The target is a putative transcriptional regulator from Saccharomonospora.

Target sequence: METSQLLKGVLDLAVLAVLRQGDGYGYDVLRRLRQSGLDEVGDASVYGTLRRLYKAGLLTTYVVASEEGPHRKYYGLNDLGRARLTESATTWRGFAATMERLLGEDP

Starting minibinder sequence: SKKEKLIEKLAKKVYKLMGKVFGKPLSKKDFDIALQFARLRAKKLGKKFDKKAAKKILKKAERFVKFAEKNGPPDDGDYDEILWLILFSD

Predicted structure:
């Protein structure tokens, strides 16, 4: 199984977790994910994830004008997004615990 | 200048690829925005802005072409956001 396949399921959770720490625009979110150790996260993947979460009603957006470049679109969590983050984190912890058991202790 | 010619060439290529991403003709205003982005990135990179750096930016734009082929075009209002990702992601 390729690392990219595992990342698909984790990326939604990771993006929600980054946004809990503070609002961000797409490039800022990408940068923070990579700084956390998800070095292989791609720019198109982050865009697709933000759009998916926004269309699911989990994010707010607002635009900040830039004097030297195009406008920046910021994303933040709304209440539904915060609830989804809590639920997804719980599911992840249960999944991780199950995988640790299955991969086995090699006594 | 050499640097300005590279900036303009990069902007033209990014603009062309963005037409493929959105699946439609883009405006003159959209080109002016791409040029503005290319100049801003070149300023930030300084001496590191060269043909190799431009090629890396174009690879990022090509990833968005593939994204659009797989998922359909981005929302119309996302042109600026995609440019930020292409021109300023490391």
């Amino acid at each position: 199984m390729e690392t990219s396949q595992l990342l698909k399921g984790v990326l939604d959770l990771a993006v929600l977790a980054v946004l809990r720490q503070g609002d961000g625009y797409g490039y800022d979110v990408l940068r923070r994910l990579r700084q956390s150790g998800l070095d292989e996260v791609g720019d198109a993947s982050v865009y697709g994830t933000l759009r998916r979460l926004y269309k699911a009603g989990l994010l707010t957006t607002y635009v900040v004008a830039s004097e030297e470049g195009p406008h920046r679109k910021y994303y933040g969590l709304n209440d539904l997004g915060r609830a989804r983050l809590t639920e997804s984190a719980t599911t992840w912890r249960g999944f991780a615990a199950t995988m640790e058991r299955l991969l086995g202790e090699d006594p | 200048s050499k640097k300005e010619k590279l900036i303009e060439k990069l902007a033209k290529k990014v603009y062309k690829l963005m037409g493929k991403v959105f699946g439609k003709p883009l405006s003159k205003k959209d080109f002016d925005i791409a040029l503005q982005f290319a100049r801003l990135r070149a300023k930030k990179l300084g001496k590191k802005f060269d043909k190799k750096a431009a090629k890396k930016i174009l690879k990022k734009a090509e990833r968005f072409v593939k994204f659009a082929e797989k998922n359909g075009p981005p929302d119309d209002g996302d042109y600026d956001e995609i440019l930020w990702l292409i021109l300023f992601s490391d």

All structures and binding outcomes here are computational predictions, not measurements.

Problem: What does I33T, in the binder's second helix, do?

Solution: Predicted binding is essentially unchanged, so the starting design remains the baseline. Isoleucine rests against target P70, while the smaller threonine makes no lasting contact. Binder W84 takes over from binder D80 against that proline, which may cushion the loss.

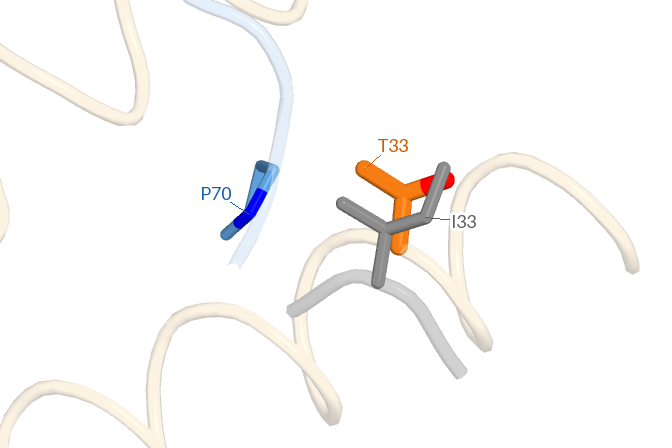
I33T near target P70, with the old side chain in gray, the new one in orange and target residues in blue. Dashes in these pictures mark polar contacts in a single prediction; a bond that most other predictions lack is treated as absent in the text.

Problem: How does the binder loop substitution D78G fare?

Solution: It scores far below the baseline and is dropped. The aspartate lies against target Y47, hydrogen bonds to it and forms a salt bridge with target K73. With glycine, the model cannot place the binder reliably. Losing those interactions and loosening the loop probably both contribute.

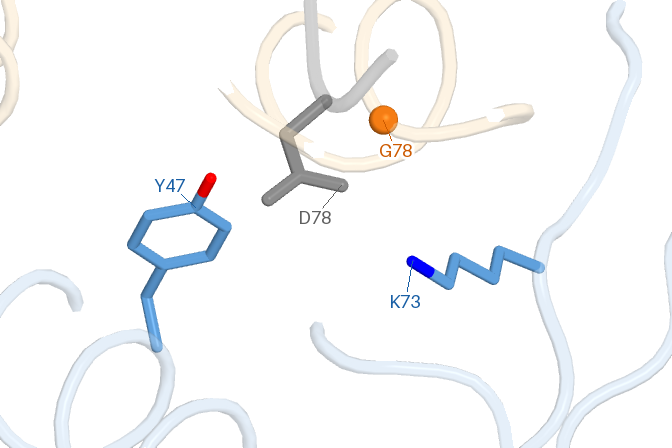
D78G with target Y47 and K73.

Problem: What happens when F37R puts a charge into the binder's second helix?

Solution: The score holds about level, and phenylalanine stays. Both side chains lean on target P70, suggesting that this contact needs no aromatic ring. Binder W84 loses its hydrogen bond to the backbone of target H71 at no evident net cost.

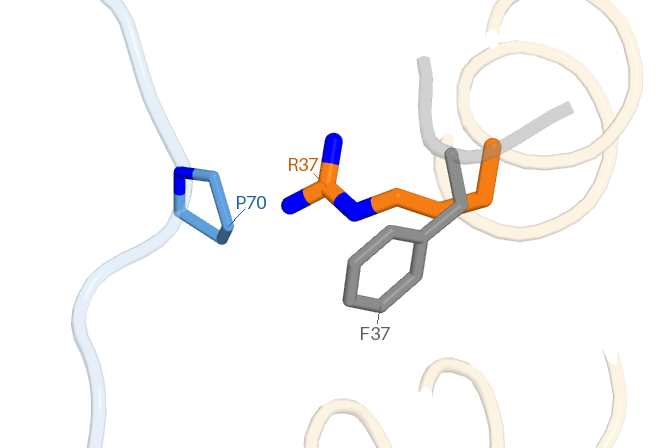
F37R beside target P70.

Problem: What comes of P73D in the binder's loop?

Solution: Predicted binding is sharply reduced, so proline is kept. Its backbone hydrogen bonds to target R51, whereas the variant has no dependable bound arrangement. An acid might seem a natural partner for arginine, but proline's rigidity may be what holds this loop in shape.

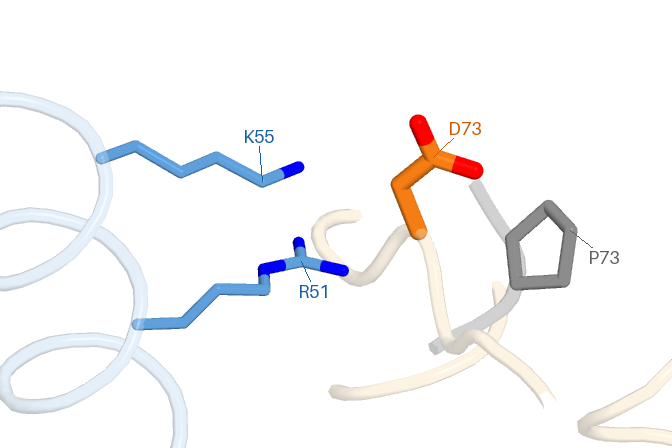
P73D laid onto the earlier design's pose, with target R51 and K55.

Problem: Does D80N, in the binder's fourth helix, make a difference?

Solution: It is superior by the score and becomes the baseline. Aspartate sits against target P70, while the neutral asparagine hydrogen bonds to target H71. Binder W84 also gains contact with target P70, and binder L85 leaves target G26. The amide may suit this target loop better than the acid.

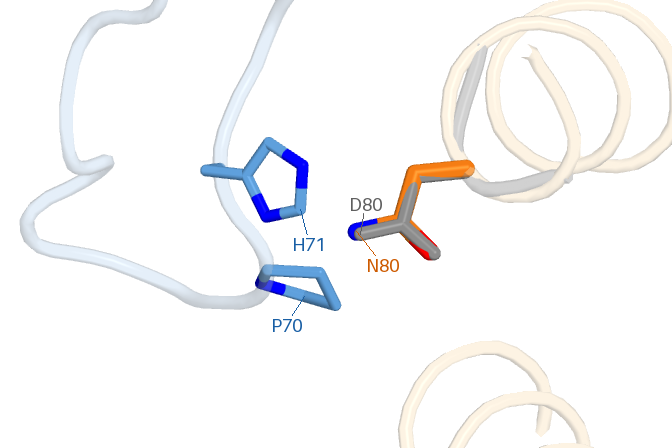
D80N with target P70 and H71.

Problem: How does the model respond to G72R in the binder's loop?

Solution: It rates the variant less likely to bind, and glycine stays. Glycine only grazes target R51. Arginine adds a backbone hydrogen bond there and meets target K55, but brings its positive charge close to both. Repulsion plausibly outweighs the gains, and the salt bridge from binder R63 to target D43 also disappears.

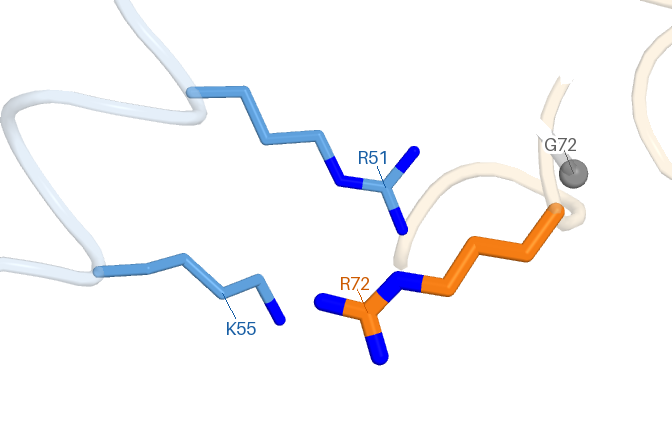
G72R near target R51 and K55.

Problem: What if N80S shortens the new side chain in the binder's fourth helix?

Solution: The variant is far inferior by the score, so asparagine remains. Serine still hydrogen bonds to target H71, but contacts shift elsewhere. Although some new ones form, binder F67 loses target Y47 and G48, and binder R63 loses target D43. That rearrangement may be the cost; a neutral hydrogen bonding group alone is apparently not enough.

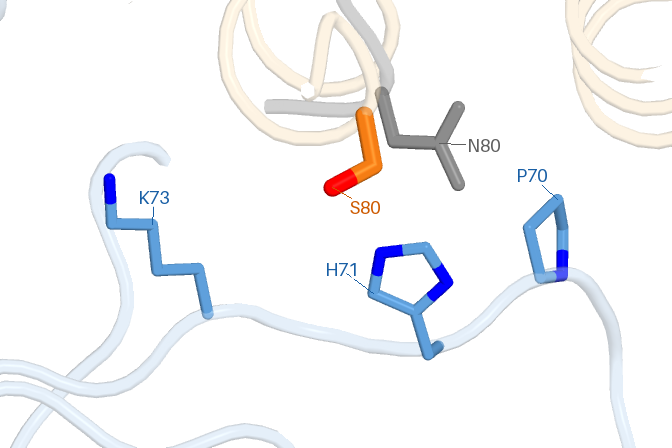
N80S with target P70, H71 and K73.

Problem: How does I33T behave now that the binder carries D80N?

Solution: Predicted binding is again about the same, and the substitution is set aside. Here neither residue at this second-helix position keeps steady contact with the target, which may explain the indifference.

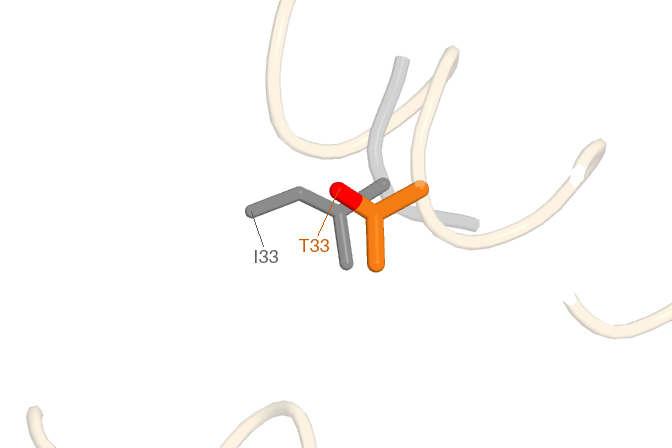
I33T, with no target residue close enough to draw.

Problem: What does K60R, a swap of positive side chains in the binder's third helix, do?

Solution: It is predicted to boost binding and joins the baseline. Lysine and arginine each only brush target D43. At the binder's tail, a backbone hydrogen bond to target R34 passes from D90 to S89, which leaves target Y27. These contacts do not clearly explain the gain.

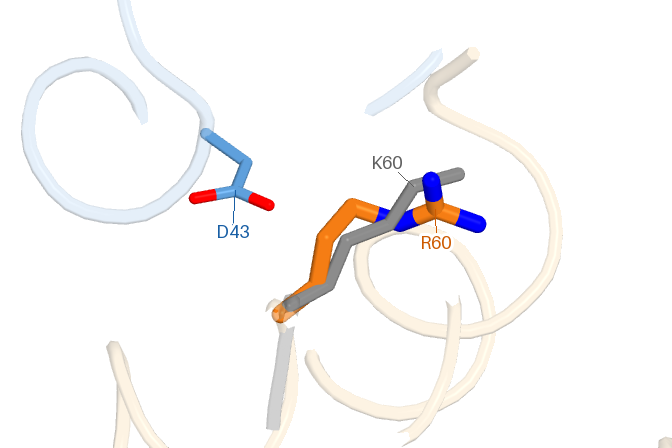
K60R near target D43.

Problem: What follows when F37V trims a side chain in the binder's second helix?

Solution: Predicted binding is improved, and valine is carried forward. It touches target P70 as phenylalanine does, and now binder I33 and N80 do too, while binder K43 forms a salt bridge with target E68. A compact side chain may let the helix settle against this target loop, even though binder N80 and W84 lose hydrogen bonds to target H71.

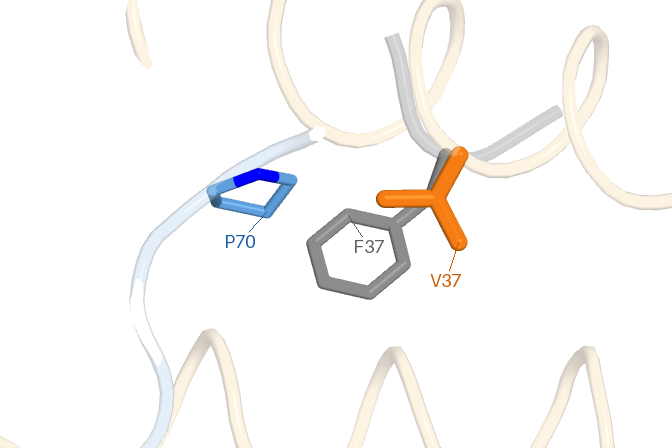
F37V beside target P70.

Problem: Does D30E, also in the binder's second helix, change anything?

Solution: It scores about even with the baseline and is not adopted. Neither acid consistently reaches the target, so the extra length seems to have nothing to act on.

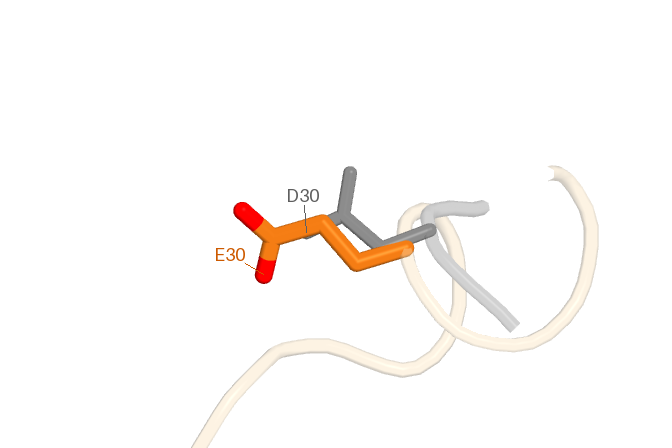
D30E, with no target residue near enough to show.

Problem: Where does E81S, in the binder's fourth helix, land?

Solution: It scores below the baseline, which keeps glutamate. That side chain lies against target Y47 and Y75 and hydrogen bonds to the latter, while serine merely skims target K73. Serine is probably too short to serve the tyrosines, and new contacts elsewhere do not compensate.

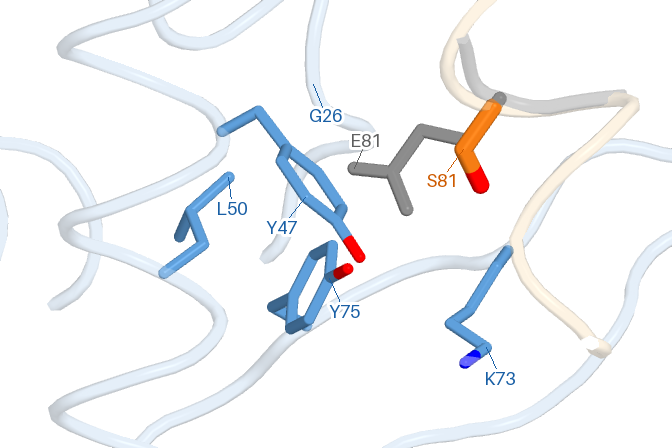
E81S among target G26, Y47, L50, K73 and Y75.

Problem: What is the effect of adding an acid to the binder's loop with G77D?

Solution: Predicted binding barely moves, and the baseline stands. Glycine has no stable contact, and aspartate only just reaches target K73. The charges are complementary, but the encounter seems too glancing to matter.

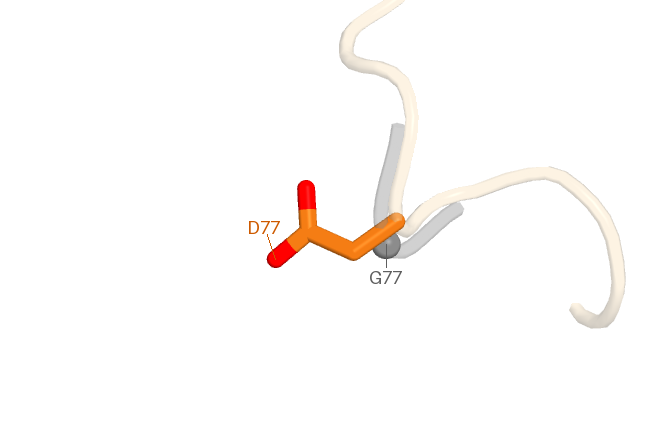
G77D, with no target residue within drawing range.

Problem: How does a larger ring, F67W, fare in the binder's third helix?

Solution: The variant is about as likely to bind, by the model, so phenylalanine stays. Both rings cover target A44, Y47 and G48, and tryptophan extends to target R51. There appears to be room for extra bulk but little reward for it.

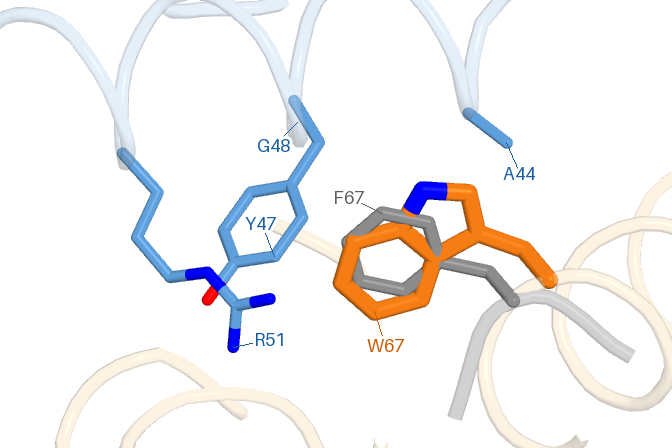
F67W with target A44, Y47, G48 and R51.

Problem: And what about a ring in the binder's second helix, through L40F?

Solution: It is predicted to diminish binding greatly and is discarded. Leucine and phenylalanine both press against target E68, so the contacts leave the drop unexplained. One possibility is that a broad, rigid ring fits this spot poorly.

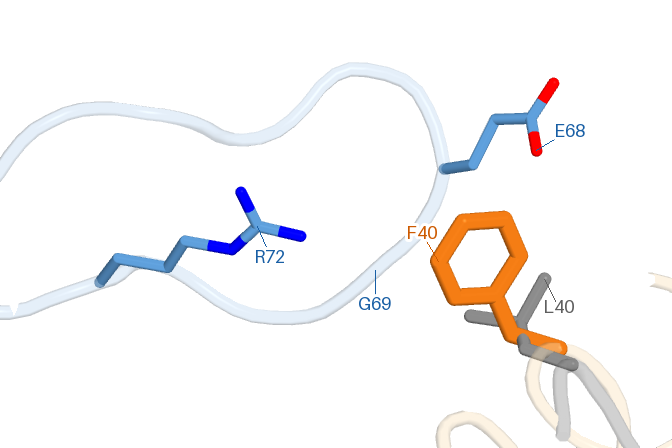
L40F near target E68, G69 and R72.

Problem: What does a trial of G77D/L87F, in the binder's loop and fourth helix, show?

Solution: The pair scores above the baseline, and both substitutions are kept. Unlike glycine, binder D77 forms a salt bridge with target K73, while neither leucine nor phenylalanine at binder position 87 steadily touches the target. Since G77D alone is neutral, L87F may help indirectly, by itself or with the aspartate, but it is not tested separately.

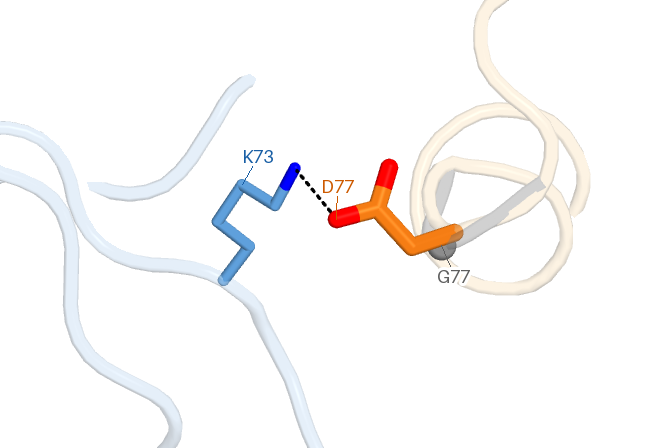
G77D, from the paired substitution, with target K73.

Problem: What does L40K bring to the binder's second helix?

Solution: Predicted binding is reduced, and leucine stays. Lysine trades leucine's packing against target E68 for a hydrogen bond to that residue's backbone. Binder K43 loses its salt bridge to the same glutamate, and binder W84 loses contact with target G69 and a hydrogen bond to the target P70 backbone. Leucine's shape seems to matter more here than an opposite charge.

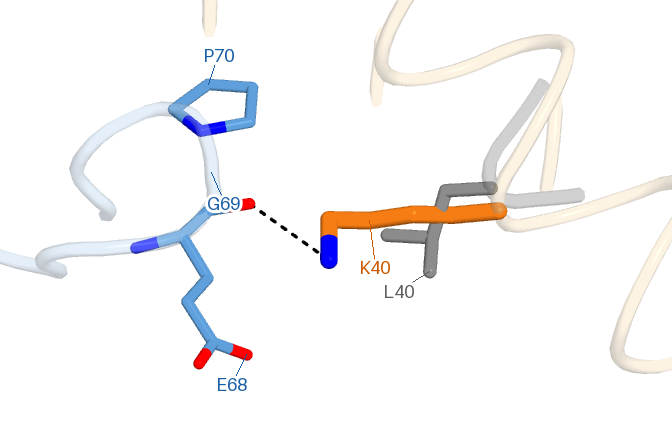
L40K with target E68, G69 and P70.

Problem: How does Q36K, a turn earlier on that binder helix, compare?

Solution: It roughly ties with the baseline and is left out. Glutamine and lysine both rest on target G69, a contact that appears indifferent to the added charge.

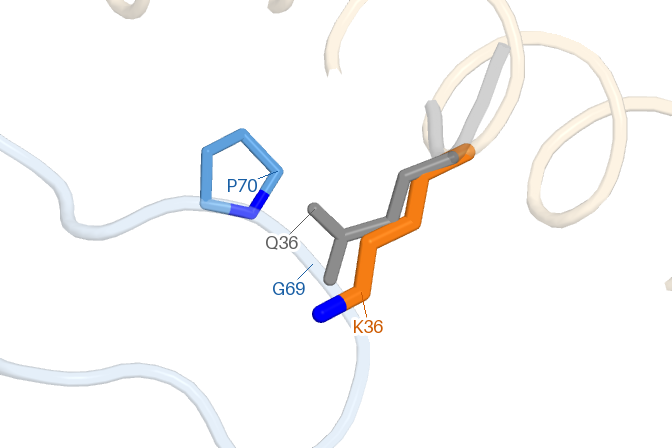
Q36K near target G69 and P70.

Problem: What happens with L85M in the binder's fourth helix?

Solution: Predicted binding is effectively unchanged, so leucine is retained. Methionine keeps the contacts with target G26, Y27 and D43 and adds target V46 and Y47. Its greater flexibility may offset the longer reach.

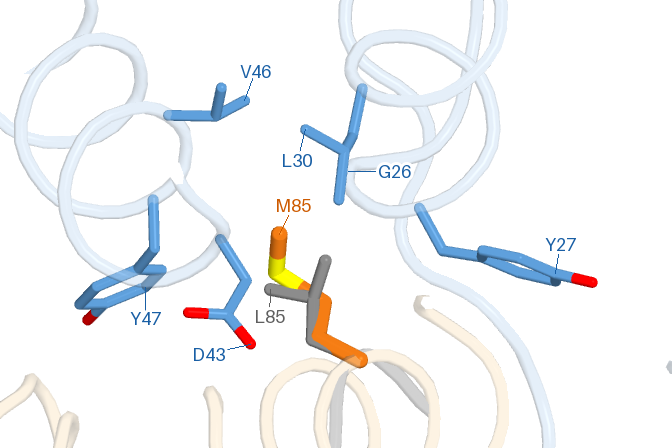
L85M among target G26, Y27, L30, D43, V46 and Y47.

The best design carries F37V/K60R/G77D/D80N/L87F. It scores far above the start, and its interface is predicted with confidence.

Final sequence: SKKEKLIEKLAKKVYKLMGKVFGKPLSKKDFDIALQVARLRAKKLGKKFDKKAAKKILKRAERFVKFAEKNGPPDDDDYNEILWLIFFSD

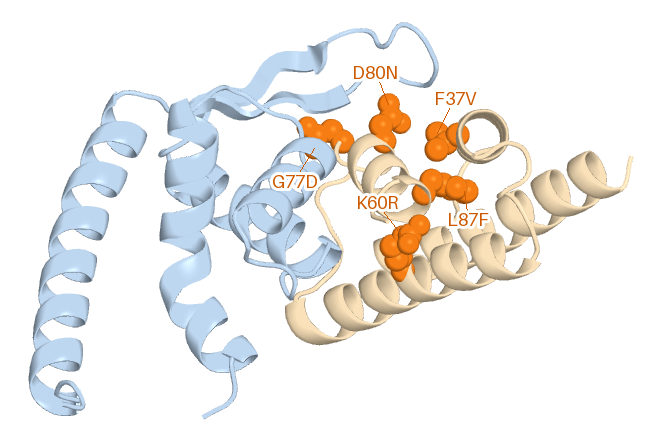
The final complex, with the target in pale blue, the binder in pale orange and side chains that differ from the start as orange spheres.

The predictions favor a binder that surrounds target Y47 with nonpolar side chains, here F64, F67, P74 and I82, and covers target Y27 with L85 and F88. Acids complete this patch: binder D78 and E81 hydrogen bond to target Y47 and Y75 respectively, binder D77 and D78 pair with target K73, and binder D75 pairs with target R51 and K55. Arginines at binder positions 60 and 63 meet the acidic target D43.

Along the target loop from E68 to H71, the model prefers a particular fit: a compact valine at binder position 37, leucine at 40 and asparagine at 80, supported by binder W84, K43 and K44. It disfavors removing binder P73, cutting back the acids at 78 and 81, serine at 80, phenylalanine or lysine at 40, and arginine at 72 beside the target's positive charges. Larger or longer side chains at binder positions 67 and 85 touch more of the target without improving predicted binding.